# Designing a minibinder for a streptococcal replication-relaxation family protein

The target was a replication-relaxation family protein from Streptococcus.

Target sequence: MKWNQLTTQDIQILYFLNQARYATTSQLARLFYSDSDKPETAIRRANFTTQRLLKAGLVSHLKRRIGGVRKGSASYVWQITFQGLKLLKSQDETIALRYKNHYEPSQHHVEHTLAVTEIFV

Starting binder sequence: MSEKQEELIELLRKGRTEEELEEILKLIEELDDDEKKKVRVEFRGDMVENASPEMREVFLEAFKLSASEEIQEALEERLAAQ

Folding the sequences together gives this model.
């Protein structure tokens, strides 16, 4: 996917994931789709965007969800991929490329990272 | 900003080891609501300022939509002081 195929919202989400490291679909919905009539609509909008970015290879999610079964798809944990970082850097030289660990982070590490992300939502 | 708030901002800018995350969470628990608001404004301001000129308006618009009026006003004031 090319830069000019990304919406403004797509780019905002990529930048946020680069800064936050991890965010749930629910956190993204509250941060970027708060203008929705209902929380369910915000979640649905966030799901649509994250799935589109996933298919483009710009984001990925962890195998396991966080936040329990009651949250369903809203509990997916997203991160920017190396391909996503390279795309940002192609347009913004201030972006630092990071090595990606092939191992899944521990549940504890993910929970702590998401708690930090919550401060910004 | 207090010394704790400045330390928190600096840790948030680094890569995030588990040790750094634990320190971040301890510092956050020591902050009251007003102090948390200031850190939130500073971090969002950093995201806007570190973006390319083309993206700054995009981020500012997004953060206005997701922030309370109080946070929006503080963010606009911070960015106007540049």
């Amino acid at each position: 996917m090319k830069w000019n195929q990304l919406t403004t919202q797509d780019i905002q989400i990529l930048y946020f994931l680069n800064q936050a490291r991890y965010a749930t679909t629910s956190q993204l919905a509250r941060l970027f789709y708060s203008d929705s009539d209902k929380p369910e609509t915000a979640i649905r909008r966030a799901n649509f965007t994250t799935q589109r970015l996933l298919k483009a290879g710009l984001v990925s999610h962890l195998k396991r969800r966080i936040g329990g079964v009651r949250k369903g798809s809203a509990s997916y944990v997203w991160q920017i991929t190396f391909q996503g970082l390279k795309l940002l850097k192609s347009q913004d030289e201030t972006i630092a490329l990071r090595y990606k660990n092939h191992y899944e982070p521990s549940q504890h590490h993910v929970e702590h990272t998401l708690a930090v992300t919550e401060i910004f939502v | 900003m207090s010394e704790k708030q400045e330390e928190l901002i600096e840790l948030l800018r680094k890569g995030r080891t588990e040790e750094e995350l634990e320190e971040i969470l301890k510092l956050i628990e020591e902050l009251d609501d007003d102090e948390k608001k200031k850190v939130r404004v500073e971090f969002r301001g950093d995201m806007v300022e570190n973006a390319s000129p083309e993206m700054r308006e995009v981020f500012l618009e997004a953060f206005k939509l997701s922030a309370s009026e109080e946070i929006q006003e503080a963010l606009e004031e911070r960015l106007a002081a540049q």

All structures and effects on binding described here were computed, not measured.

## The binder's third and fourth helices

The first design changed binder phenylalanine 43 to alanine, in the third helix, where the ring had rested against target Gln19 and Phe120. The calculation favored it, and it was kept. Ala43 retained contact with Phe120, while binder Ser52 gained a hydrogen bond to target Asp92. Less bulk may have let the helix settle better.

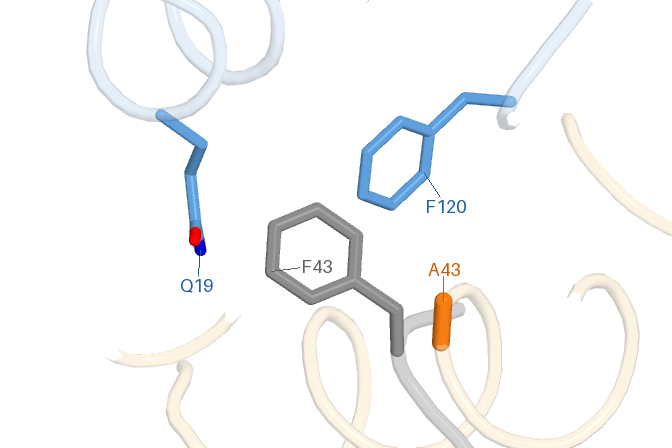
Binder phenylalanine 43 to alanine beside target Gln19 and Phe120, with the old side chain gray, the new one orange and target residues blue. Only one of the repeated predictions is pictured each time, with dashes for its possible hydrogen bonds; a bond that most other predictions lack is treated as absent in the text.

Phenylalanine 63 to lysine replaced a fourth-helix ring that touched target Leu31. This was predicted to be harmless but was not adopted. Lys63 found no lasting partner, so the ring's contact seemed dispensable.

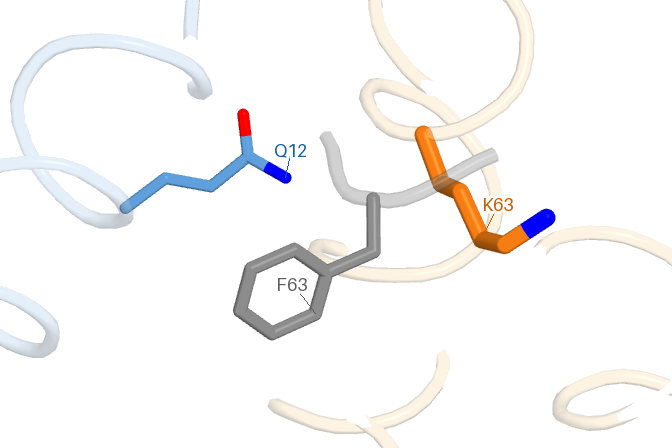
Phenylalanine 63 to lysine with target Gln12, the old binder overlaid on the new pose.

In the following loop, also against target Leu31, came serine 66 to phenylalanine. It was disfavored. The ring left Leu31 for target Phe32, Ser34 and Asp35, perhaps fitting poorly along that partly polar edge.

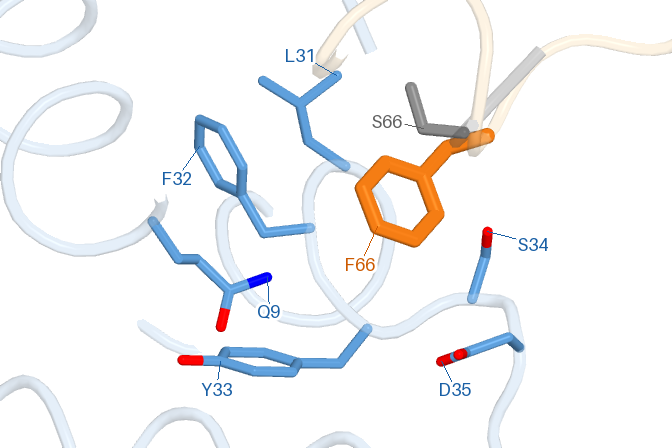
Serine 66 to phenylalanine near target Leu31, Phe32, Ser34 and Asp35.

Serine 52 to aspartate was paired with methionine 55 to leucine. The loop serine had hydrogen-bonded to target Asp92, and the methionine lay against target Trp3 and Tyr15. The pair was predicted to be harmful. Leu55 kept both aromatic neighbors, but Asp52 lost the bond and put a negative charge beside Asp92, making repulsion a plausible cause.

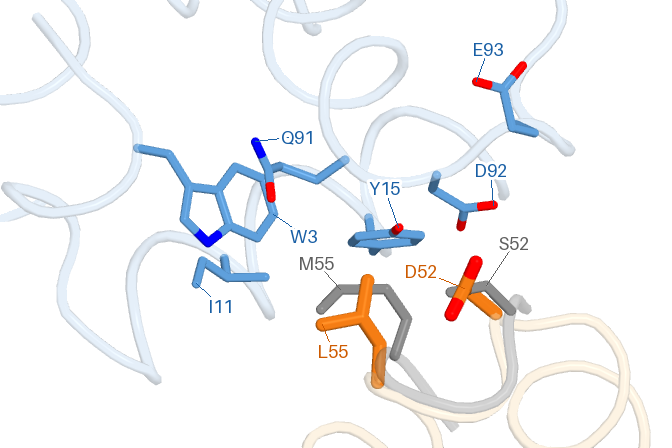
Serine 52 to aspartate and methionine 55 to leucine near target Trp3, Tyr15 and Asp92.

Valine 58 to isoleucine and phenylalanine 59 to methionine altered fourth-helix residues touching target Gln12 and Tyr15, respectively. Predicted to be helpful, they gave the best design so far. Ile58 preserved a backbone hydrogen bond to Gln12, and Met59 reached both Gln12 and Tyr15. Binder Met47 and Asn50 also gained hydrogen bonds to target Gln19. Flexible methionine may have fitted better, though neither substitution was tried alone.

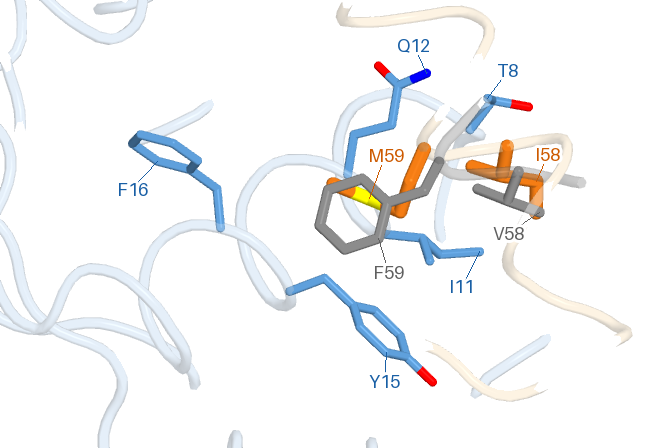
Valine 58 to isoleucine and phenylalanine 59 to methionine beside target Gln12 and Tyr15.

## Around the target's histidines and its chain end

The next design combined glutamine 5 to glutamate, leucine 25 to isoleucine and glutamate 70 to aspartate. Only Leu25, in the second helix, had consistently touched the target, at His112, Ala115 and Val116. The calculation was indifferent, and the set was dropped. Ile25 lost Val116 but kept the others, apparently enough for this hydrophobic patch.

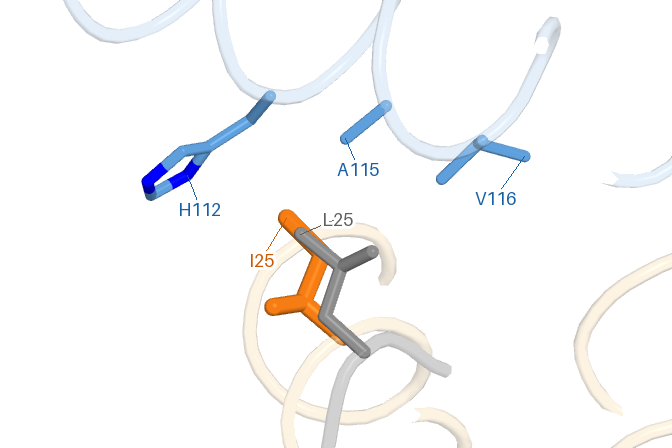
Leucine 25 to isoleucine against target His112, Ala115 and Val116.

Serine 66 to asparagine revisited the loop beside target Leu31. It was predicted to be neutral and was left out. Asn66 hydrogen-bonded to the backbone of target Arg30 and Val121, but binder Met47 and Asn50 lost their bonds to Gln19, possibly cancelling the gain.

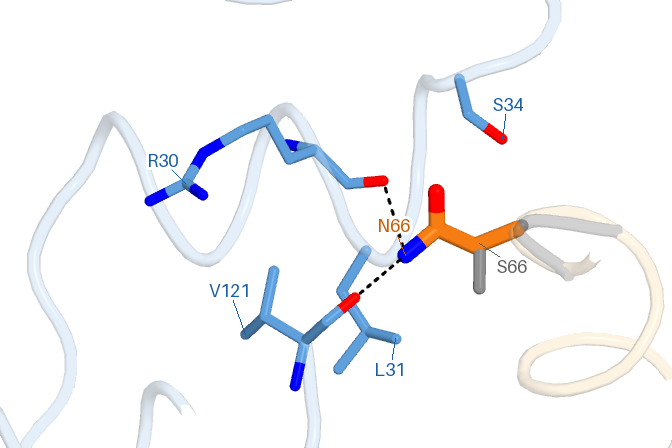
Serine 66 to asparagine among target Arg30, Leu31, Ser34 and Val121.

Arginine 16 to glutamine, glutamate 18 to lysine and leucine 21 to tyrosine came together. Arg16, in a loop, had bonded to the target backbone at Gln19 and lain beside target Arg21. In the second helix, Glu18 had hydrogen-bonded to target His108, His109 and His112, and Leu21 touched His112, Thr113 and Val116. The calculation strongly disfavored this design. Gln16 only grazed Arg21, Lys18 had no stable partner, and Tyr21 lay against His109 and Val116. Lysine cannot accept hydrogen bonds as glutamate does, though any of the substitutions could have contributed.

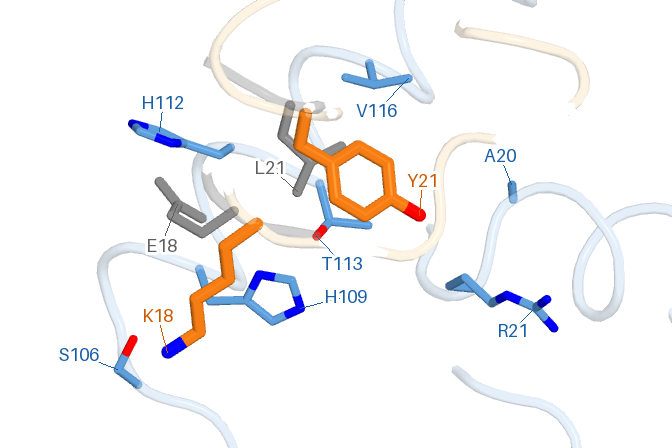
Glutamate 18 to lysine and leucine 21 to tyrosine near target His109, His112, Thr113 and Val116.

Arginine 16 to glutamate, at the same contact with target Gln19 and Arg21, accompanied glutamate 61 to leucine, which replaced a fourth-helix residue skimming target Gln12. The pair was predicted to be very harmful. Glu16 formed a salt bridge with Arg21, and Leu61 remained peripheral. The lost backbone bond to Gln19 may have outweighed the charge pairing, but the contacts did not clearly explain so large a drop.

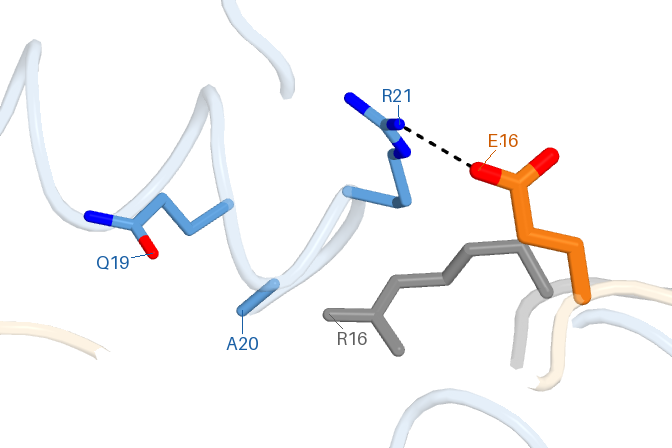
Arginine 16 to glutamate near target Gln19, Ala20 and Arg21.

Glutamate 18 to tyrosine and arginine 44 to phenylalanine replaced the histidines' partner and a third-helix residue bonded to the backbone of target Phe120 and Val121. This design was heavily disfavored. The binder could not be placed reliably, so no new contacts could be read; removing polar anchors at separate sites may have been too much.

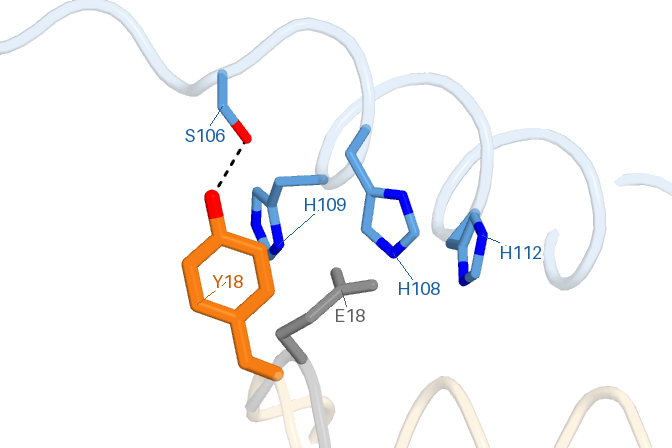
Glutamate 18 to tyrosine near target His108, His109 and His112, in an uncertain pose.

Glutamate 18 to valine then changed the histidines' partner alone. The predicted harm was large. Val18 touched target His109 but could not hydrogen-bond through its side chain, and a new bond from binder Glu22 to target His108 did not compensate. This was the clearest evidence that the carboxylate mattered.

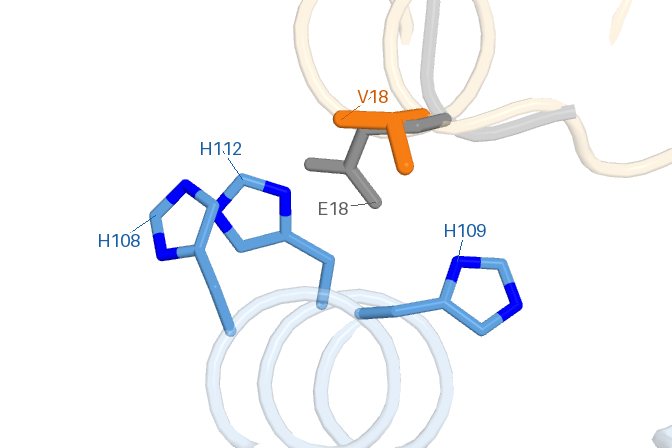
Glutamate 18 to valine beside target His108, His109 and His112.

## Contacts around target Asp92, His112 and Leu31

Arginine 40 to valine was combined with serine 52 to aspartate. The third-helix arginine had bonded to the backbone of target Ile119, and the serine to Asp92. The calculation disfavored the combination. Val40 merely brushed Ile119, while Asp52 kept a backbone bond to Asp92 but again brought like charges together. Either change could have been responsible.

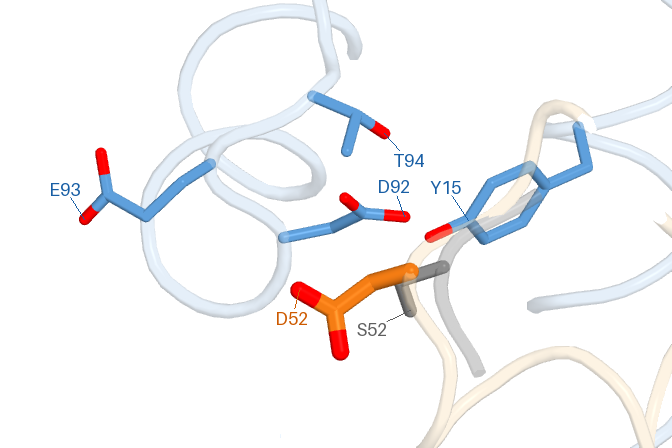
Serine 52 to aspartate near target Tyr15, Asp92, Glu93 and Thr94.

Leucine 25 to valine, facing target His112, Ala115 and Val116, was joined by serine 66 to asparagine, beside Leu31. This design was favored and became the best so far. Val25 touched only His112, Asn66 bonded to the backbone of target Val121, and binder Arg40 settled against target Ile119 and Phe120. Since Asn66 alone had been neutral, the smaller residue at 25 probably helped, by itself or in combination.

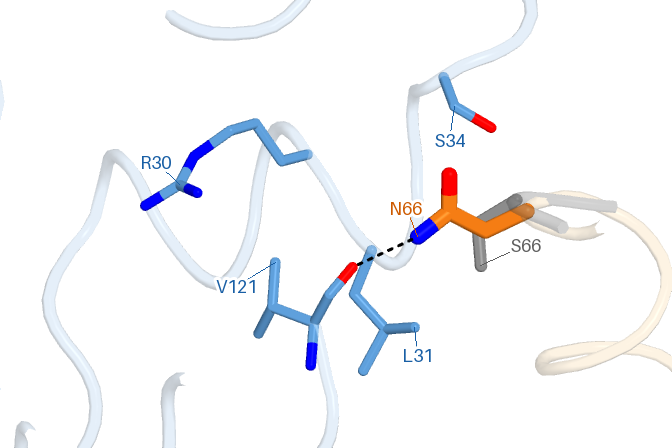
Serine 66 to asparagine with target Arg30, Leu31, Ser34 and Val121.

Glutamate 22 to threonine and glutamate 61 to proline replaced residues that leaned on target His112 and grazed Gln12, respectively. They were predicted to make little difference and were not retained. Thr22 made only slight contact and Pro61 none that persisted, suggesting that neither glutamate was essential.

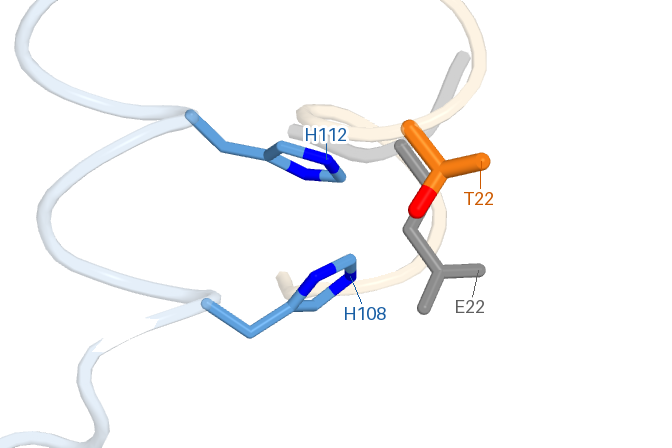
Glutamate 22 to threonine near target His108 and His112.

Another design brought isoleucine 24 to alanine, alanine 62 to leucine and glutamate 77 to alanine. Ile24 had touched target Val116, Ala62 had touched Gln12 and Phe32, and Glu77 had no regular partner. The set was predicted to be helpful and was adopted. Leu62 additionally reached target Leu31, and as Ala24 drew back from Val116, binder Leu21 and Ile28 gained contact with it. Better hydrophobic filling was a likely reason, though no single substitution could be credited.

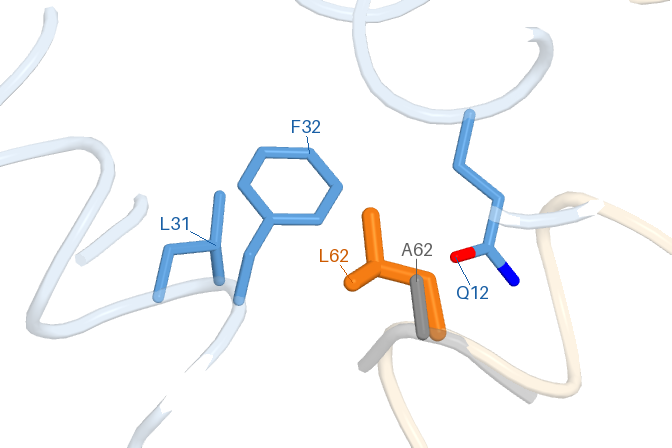
Alanine 62 to leucine against target Gln12, Leu31 and Phe32.

Glutamate 18 to aspartate was tried with alanine 24 to isoleucine and glycine 45 to valine. Glu18 had been bonded to target His109 and His112, Ala24 had skimmed Val116, and Gly45 had no steady contact. The calculation strongly disfavored the result. The shorter Asp18 reached only His109, while Ile24 regained Val116 as binder Leu21 and Ile28 lost it. Insufficient reach would fit the other results at position 18, but the accompanying substitutions may also have hurt.

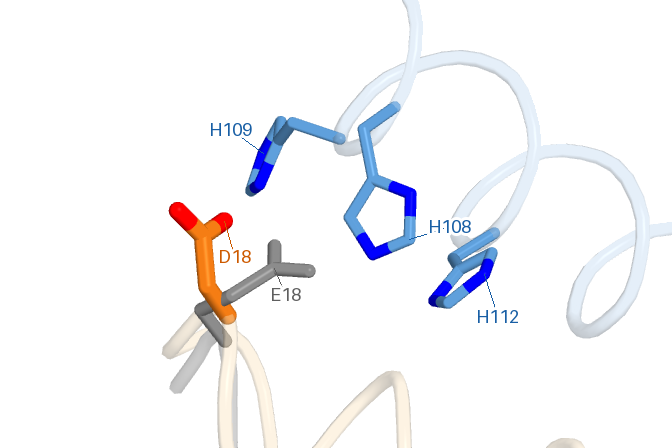
Glutamate 18 to aspartate beside target His108, His109 and His112.

## What the target wants from a binder

The best design overall carried Ala24, Val25, Ala43, Ile58, Met59, Leu62, Asn66 and Ala77. It had a confidently predicted interface and was strongly favored over the start.

Final binder sequence: MSEKQEELIELLRKGRTEEELEEAVKLIEELDDDEKKKVRVEARGDMVENASPEMREIMLELFKLNASEEIQEALEARLAAQ

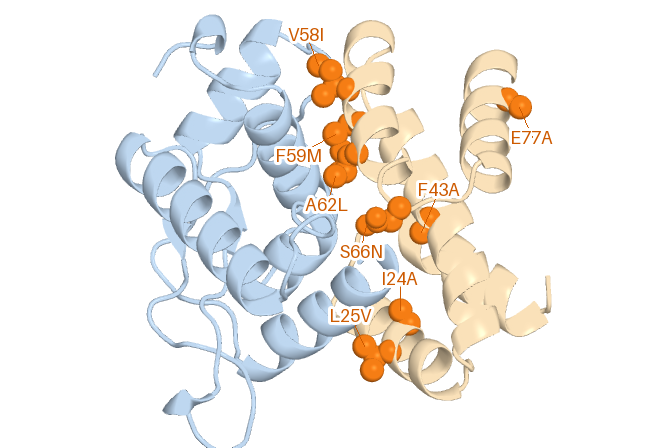
The final complex, with the target pale blue, the binder pale orange and side chains differing from the start as orange spheres.

The predictions favored glutamate at binder position 18, with the reach to hydrogen-bond to target His109 and His112. They also favored designs keeping Arg16, Arg40 and Arg44, the latter pair bonding to the target backbone at Ile119 and Phe120, although no arginine was changed alone. Small, uncharged polar residues suited the loops: serine at 52 against target Asp92, and serine or asparagine at 66.

Hydrophobic contact came from binder Leu21 and Ile28 around target Val116, Met47 against Phe16 and Phe120, Met55, Ile58 and Met59 along Trp3, Gln12 and Tyr15, and Leu62 against Leu31 and Phe32. Smaller side chains were favored at 43 and, in combinations, at 24 and 25. The predictions argued against replacing Glu18, placing a negative charge beside target Asp92, or putting phenylalanine at 43 or 66.